Designing a small helical binder for the methyltransferase TrmJ

A lone tryptophan sits among the helices of the binding site studied here, with leucines, isoleucines, phenylalanines and a few charged residues for company. The site belongs to TrmJ, a tRNA (cytidine/uridine-2'-O-)-methyltransferase from Betaproteobacteria.

The target sequence is: MNIDQSQFLRWVLVETSHPGNVGSAARALKTMGFHDLRLVNPKTLDISTQAEAIALASGAVDVLETATVSGSLEDAVQNCSLVLGLTSRDREFGPPALDWESARALISETVANQGQVAMVFGTERTGLENEHLALCTHRVWLNANPDYPSLNLAQALMVCAYALRETFENRTQTTLTSADINDGVDFADPIAVAAMLEHWREGLEAIGYLDPAHPKKLMPRFQALFARSRLRKEEIDLLRGIAKQMLLRK

The starting design, a minibinder of 69 residues, is: DDDDEDDEVEAAYDELISADDPDYRELARALYYALRSYRKVSGKPSYRKAARLFRRFFRVMIRDYRESQ

Co-folded model of the target and the binder:
């Protein structure tokens, strides 16, 4: 049974001022198989019919033509069981925050239960204001470069639309668990891995498992395994703690 | 609890020591020995983290072995 999950997603642009962003957003939606574009109090008269919006929409002019315009965010998100406001990570005030991976999971669950989801994007320059966030069930951040975290409105929308398209089309989970990939990954650098590996060599020798006169195959195998295991910094610390205990027992 | 983590580690270990490739058996034995030695001296929370990590190592090894066949 193929269910069109796109019908459960509303893409809401609040107080957008540049027609090019509306056109680019329409194109991003259509490219990813979405269509429900909603404009709340756009700052430019007839924004979706401006020449720049039409030009940047390209083959997605139909998404522009069916876009709704409303005078309030309340109207745009009515009957949604999930309303996600896109904000920066550092926003202090508002509804509960979710990282994007948690938001993807919640969206997928909501859609599977036939709930309506609104993705809400703020103005180009100031983002969502506190009055907008008061209407959101959650705020969601995209993990952008902290040295330059500003994403263009249409770019942020495209990232979300692509991720949701992959989520809705991917019926097969990888064999890796979400615990293997679900936090902000802080992989150990190769120098730290190498230092930990040397610590393990010393430990294995101390407990008598590794013969220093004939060591040559085991440690290269550890190195290959650790390289494929994508070790995190906290896991290096754990492995060094294990090696320390091997040394203390000798 | 500790029994559940140990059971999963034991099952993965048993598969690896049955491999036809001595490289996988040798590495698995070294990992297993280190983990069992750590169990004797660690607190339960630290051991549980180690057991989860080593189970992940064994899963990577099993996948790599199967793909090499």
């Amino acid at each position: 049974m193929n269910i069109d999950q796109s019908q459960f997603l509303r893409w809401v642009l609040v107080e957008t001022s540049h027609p090019g962003n509306v056109g680019s957003a329409a194109r991003a939606l259509k490219t990813m198989g979405f269509h429900d574009l909603r404009l709340v109090n756009p700052k430019t008269l007839d924004i979706s019919t401006q020449a720049e919006a039409i030009a940047l929409a390209s083959g997605a002019v139909d998404v522009l033509e069916t876009a709704t315009v409303s005078g309030s965010l309340e109207d745009a998100v009515q009957n949604c069981s999930l309303v996600l406001g896109l904000t920066s990570r550092d926003r202090e005030f508002g509804p509960p925050a979710l990282d994007w991976e948690s938001a993807r999971a919640l969206i997928s669950e909501t859609v599977a239960n036939q709930g309506q989801v609104a993705m809400v994007f703020g103005t180009e320059r100031t983002g969502l204001e506190n009055e907008h966030l008061a209407l959101c069930t959650h705020r969601v951040w995209l993990n952008a470069n902290p040295d330059y975290p500003s994403l263009n409105l249409a770019q942020a929308l495209m990232v979300c639309a692509y991720a949701l398209r992959e989520t809705f089309e991917n019926r097969t989970q990888t064999t890796l668990t979400s615990a293997d990939i679900n936090d902000g990954v802080d992989f150990a650098d190769p120098i730290a891995v190498a230092a930990m590996l040397e610590h393990w060599r010393e430990g294995l020798e101390a407990i008598g498992y590794l013969d220093p006169a004939h060591p040559k195959k085991l440690m290269p195998r550890f190195q290959a395994l650790f390289a494929r295991s994508r070790l995190r910094k906290e896991e290096i610390d754990l492995l060094r703690g294990i090696a320390k205990q091997m040394l203390l027992r000798k | 609890d500790d029994d559940d983590e140990d059971d999963e580690v034991e099952a993965a270990y048993d598969e690896l020591i049955s491999a036809d490739d001595p490289d996988y058996r040798e590495l698995a034995r070294a990992l297993y020995y280190a983990l069992r030695s750590y169990r004797k001296v660690s607190g339960k929370p630290s051991y549980r983290k180690a057991a989860r990590l080593f189970r992940r190592f064994f899963r990577v090894m099993i996948r790599d072995y199967r793909e090499s066949q």

Every structure below, and every gain, loss or tie, is computed rather than measured.

Target residues discussed here have three-digit numbers, so that tryptophan is Trp200; lower numbers belong to the binder. From the binder's second helix, Leu27, Ala30 and Leu31 meet the target's Phe222, Ala34 meets Trp200, and Tyr38 rests on Ile242 and Gln245. From its third helix, Phe54 reaches Trp200, Phe57 lies against Leu225, Phe226 and their neighbours, and Arg56 and Asp64 form salt bridges with Glu235 and Arg228, respectively.

In round 1, E26D and R56K leave the binder no more or less sticky toward the target in the prediction. On the second helix, Glu26 only grazes the target, whereas Asp26 forms a salt bridge with Lys216. Lys56 keeps arginine's positive charge, its bridge to Glu235 and its hydrogen bond to the Ser229 backbone. The extra charge pair brings no net benefit, and neither mutation is kept.

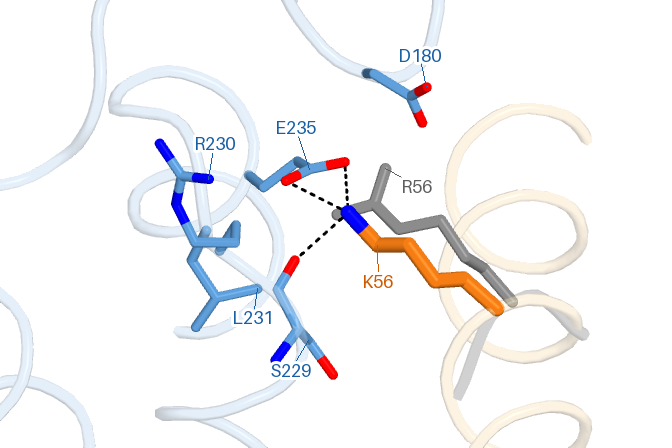
R56K is shown with the old side chain in gray, the new one in orange, and target residues including Ser229 and Glu235 in blue. Here and below, any dashes link polar atoms that lie close in one sampled model; the discussion ignores those that don't recur across predictions.

Were the binder to take on R29P and Y38W, as in round 2, the expected result would be essentially no change in binding. Position 29 hardly reaches Tyr209 as either residue. Trp38 retains tyrosine's partners and spreads its larger ring onto Leu238 and Gly241. Proline usually strains a helix, so a cost there might mask a benefit. The starting design stays.

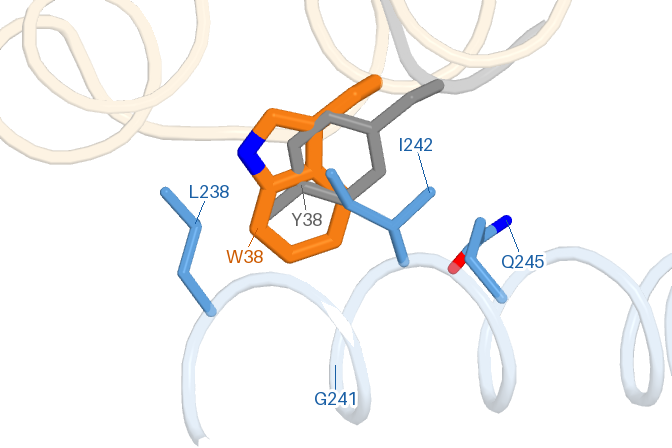
Y38W is shown with the target's Leu238, Gly241, Ile242 and Gln245.

Against the starting design, round 3's variant with L27Q and Y33H wins on predicted affinity. Gln27 gives up leucine's contact with Leu225 but keeps Arg221 and Phe222, adds Leu218, and hydrogen-bonds to the Arg221 backbone. Farther along the second helix, His33 lies against Ile207 and Tyr209 as tyrosine does, and adds a hydrogen bond to Tyr209. Both seem to supply a polar partner while preserving packing, though their shares cannot be separated. This becomes the best design so far.

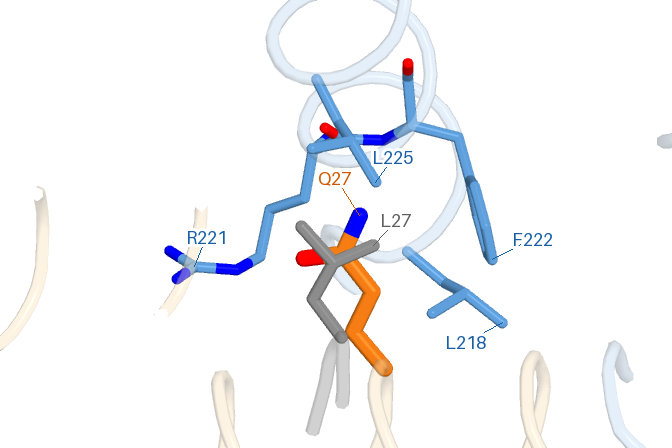
L27Q is shown with the target's Leu218, Arg221, Phe222 and Leu225.

If you make F54H and D64E, as round 4 does, predicted binding goes down sharply. The variant cannot be placed reliably on the target, so its contacts are unknown. Phe54 normally sits against Trp200, Leu239 and Ile242, a greasy patch that probably suits polar histidine poorly. D64E preserves the charge that pairs with Arg228 and seems the lesser suspect. Both are dropped.

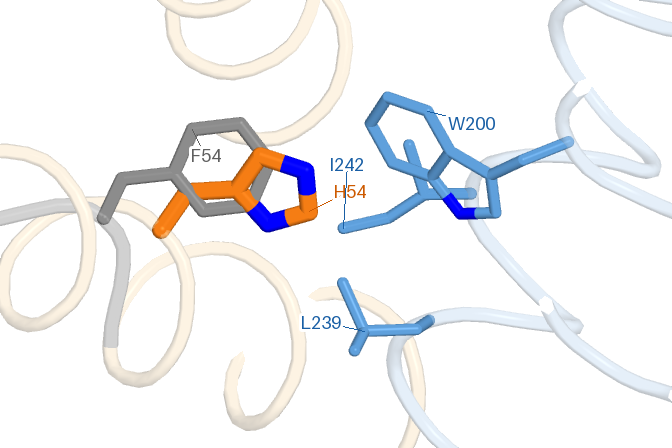
F54H is shown with the target's Trp200, Leu239 and Ile242, the variant overlaid on the earlier design's pose.

Where A30D and F57M are made, in round 5, modelled affinity falls. Asp30 keeps alanine's contact with Tyr209 but loses Phe222. Met57 holds Leu225 and Phe226 but no longer reaches Ser229, Leu231 or Leu239. A charge beside nonpolar surface and the loss of a broad ring could each be costly, and the pair is discarded.

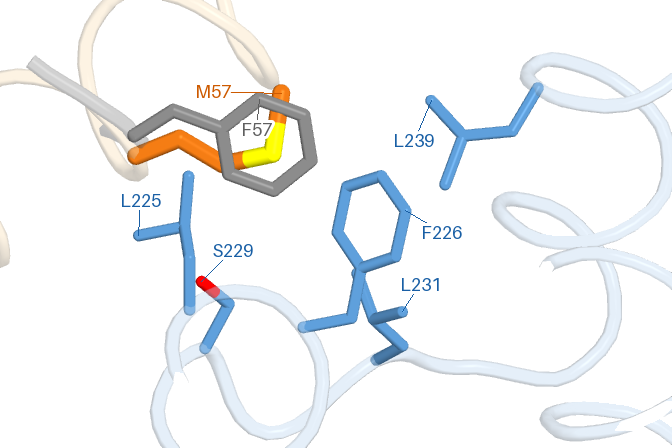
F57M is shown with the target's Leu225, Phe226, Ser229, Leu231 and Leu239.

With Y24F and L31M introduced in round 6, computed affinity drops steeply. On the second helix, Tyr24 rests on Arg221, while Phe24 merely brushes Tyr209. Met31 keeps leucine's contact with Trp200 but trades Phe222 for Ile207 and Met246. Ala30 also loses Phe222, and Phe54 loses Leu239, suggesting that the binder sits differently. Neither mutation is retained.

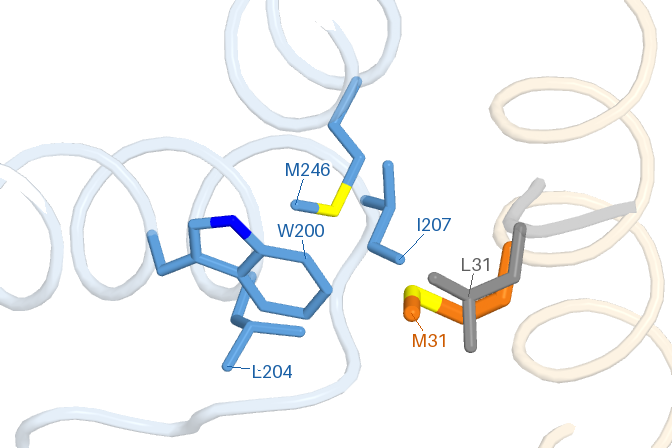
L31M is shown with the target's Trp200, Leu204, Ile207 and Met246, the old binder overlaid on the new pose.

In round 7, L31F and R56S render the binder far less sticky in the model. Phe31 adds Leu225 and Phe226 to leucine's partners, but short, neutral Ser56 forfeits the salt bridge to Glu235. That loss may be responsible, or the larger ring may crowd the interface: touching more residues need not mean fitting better. The round 3 design stands.

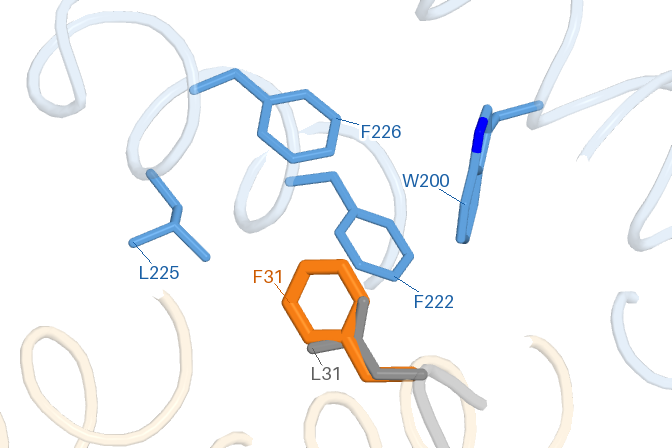
L31F is shown with the target's Trp200, Phe222, Leu225 and Phe226.

Were the binder to adopt round 8's Q27P and Y38L, the predicted result would be a large loss of binding. Pro27 still touches Arg221 but loses glutamine's hydrogen bond and its contacts with Leu218 and Phe222. Lacking a backbone NH, it may also distort the helix. Leu38 keeps Ile242 and Gln245 but misses Leu238, which tyrosine reaches in the best design so far. Both are set aside.

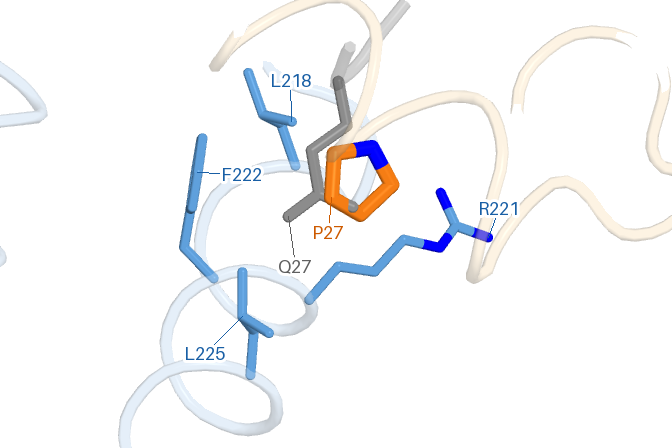
Q27P is shown with the target's Leu218, Arg221, Phe222 and Leu225.

Against the best design so far, round 9's variant with D23G and Y24M roughly ties on modelled affinity. Both original side chains lean on Arg221, and their replacements scarcely reach it. The binder's Asp21 picks up a salt bridge to that arginine, perhaps compensating. This end of the second helix appears tolerant, but nothing is carried forward.

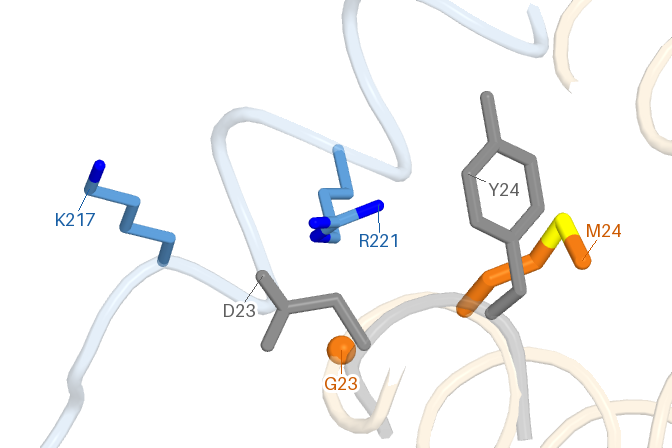
D23G and Y24M are shown with the target's Lys217 and Arg221.

If you make Y24K and Y38F, as in round 10, computed binding goes down. Lys24 loses tyrosine's contact with Arg221, possibly because like charges repel. Phe38 keeps Leu238 and Ile242 but, without the hydroxyl, no longer meets Gln245. Either change could matter, and neither is kept.

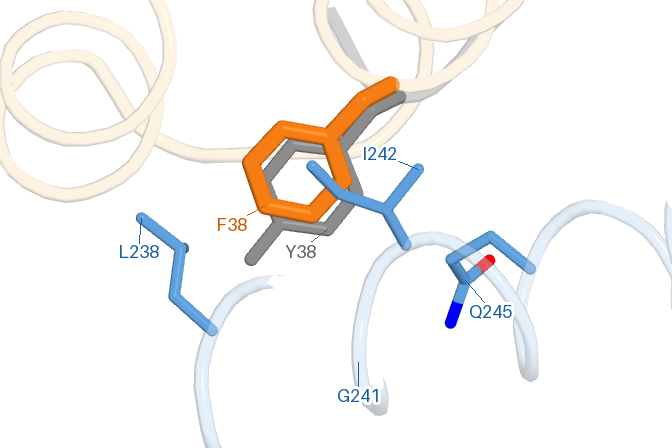
Y38F is shown with the target's Leu238, Gly241, Ile242 and Gln245.

Where A30I and A34I are made, in round 11, predicted affinity climbs. Ile30 keeps Tyr209 and Phe222 and adds Leu218, while Ile34 keeps Trp200 and Met246 and adds Ile207. The positions lie one helical turn apart, and the larger nonpolar side chains plausibly fill space that the alanines leave empty. The gain comes even though Gln27 loses Leu218, His33 loses Ile207 and Phe54 loses Leu239. Both isoleucines join the best design so far.

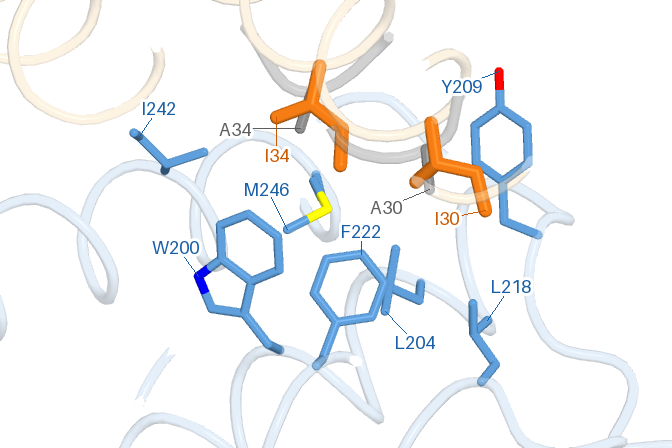
A30I and A34I are shown with target residues including Trp200, Tyr209, Leu218, Phe222 and Met246.

With R63I and D64F introduced in round 12, expected affinity holds steady. Near the end of the third helix, Arg63 only skims Arg228, and Ile63 finds no lasting partner. Phe64 replaces aspartate's salt bridge by lying against the same arginine, which Val60 now also touches. Packing apparently can stand in for this charge pair. The round 11 design stays.

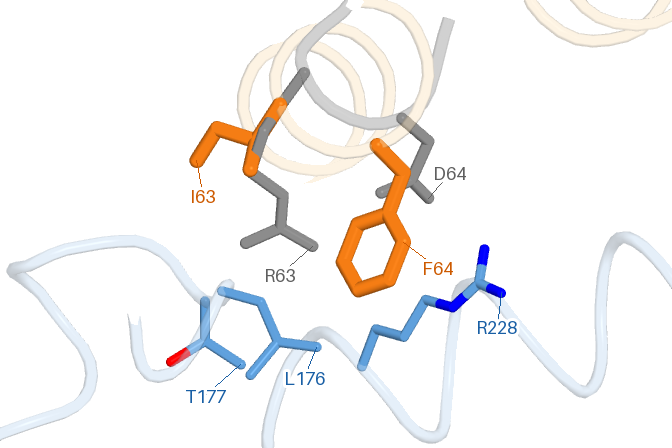
R63I and D64F are shown with the target's Leu176, Thr177 and Arg228.

In round 13, D23E and F54Q are predicted to render the binder much less sticky. Glu23 keeps Arg221 and adds Lys217, but Gln54 loses the ring's hold on Trp200 and Ile242. The hydrogen bond from His33 to Tyr209 also disappears. Since both polar replacements of Phe54 accompany large losses, F54Q is the likelier cause, although it is never tested alone. Both mutations are dropped.

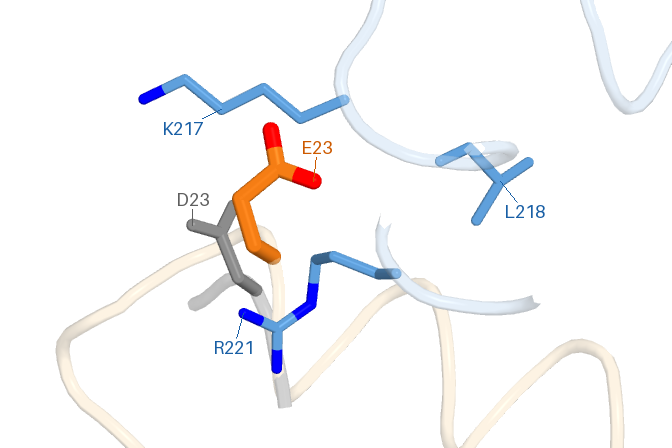
D23E is shown with the target's Lys217, Leu218 and Arg221.

Were the binder to take on I34R and Y38H, as in round 14, the computed result would be a severe loss of binding. No dependable arrangement of the complex emerges, so only the old contacts offer clues. Arginine would bring a long, charged side chain to where Ile34 meets Trp200, Ile207 and Met246, probably a poor match. Histidine might also cover Leu238 and Ile242 less well than tyrosine. The pair is discarded.

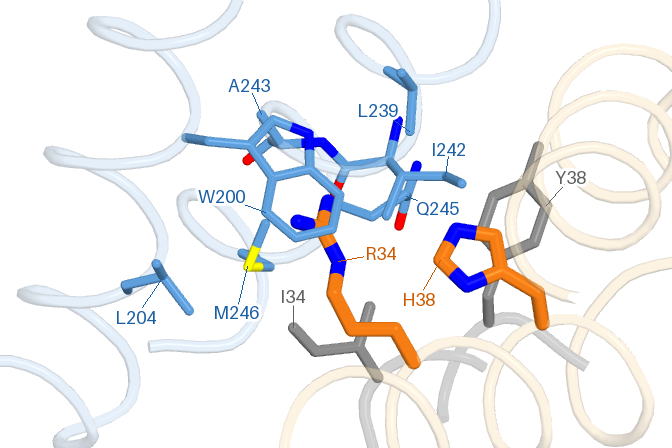
I34R and Y38H are shown with target residues including Trp200, Ile242, Gln245 and Met246, the variant overlaid on the earlier design's pose.

Against the best design so far, round 15's variant with I34V and V60L comes out about level on predicted affinity. Val34, one carbon smaller, loses Ile207 but retains Trp200 and Met246, which suggests that either branched nonpolar residue can serve. On the third helix, Leu60 touches Ser229 instead of valine's partner, Leu225. Neither is adopted.

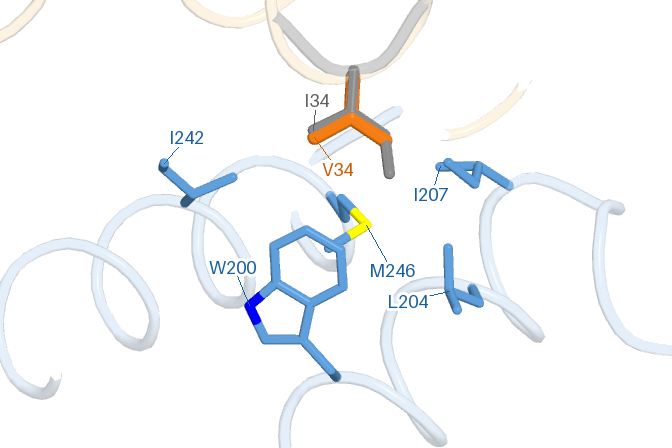
I34V is shown with the target's Trp200, Leu204, Ile207, Ile242 and Met246.

If you make I34Y and R63H, as in round 16, modelled binding goes down. Tyr34 keeps Ile207 and Met246 but exchanges Trp200 for Tyr209, while His33 loses its hydrogen bond and Tyr38 loses Gln245. Position 63 remains at the fringe of Arg228, so the likelier explanation is a ring too bulky for position 34. These mutations are not kept.

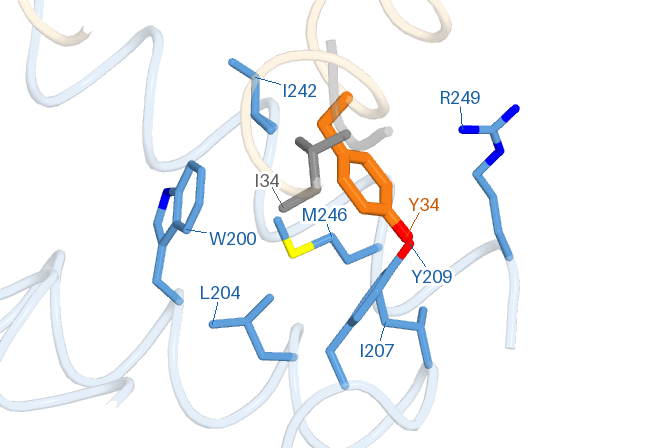
I34Y is shown with target residues including Trp200, Ile207, Tyr209 and Met246.

The best design overall is that of round 11, which carries L27Q, A30I, Y33H and A34I. It is predicted to bind better than the start, and its interface is modelled with confidence.

Its sequence is: DDDDEDDEVEAAYDELISADDPDYREQARILYHILRSYRKVSGKPSYRKAARLFRRFFRVMIRDYRESQ

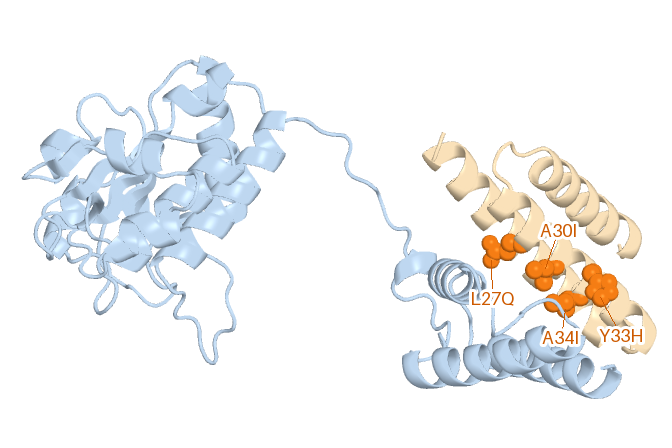
The final complex is shown with the target in pale blue, the binder in pale orange, and side chains that differ from the start as orange spheres.

The predictions favor a binder that covers the target's nonpolar surface around Trp200, Phe222 and Ile242 with well-sized hydrophobic side chains: isoleucine at 30, leucine at 31, isoleucine or valine at 34, and phenylalanine at 54 and 57. Around that core, they favor Gln27 and His33 for hydrogen bonds to the Arg221 backbone and Tyr209, a positive residue at 56 facing Glu235, and tyrosine or tryptophan at 38. Positions 23, 63 and 64 appear more forgiving.

Because mutations come in pairs, each of these preferences is an inference. With that caution, the predictions argue against polar residues at 54, aspartate at 30, arginine or a large ring at 34, methionine or phenylalanine at 31, proline at 27, and giving up the charge at 56 or the ring at 57.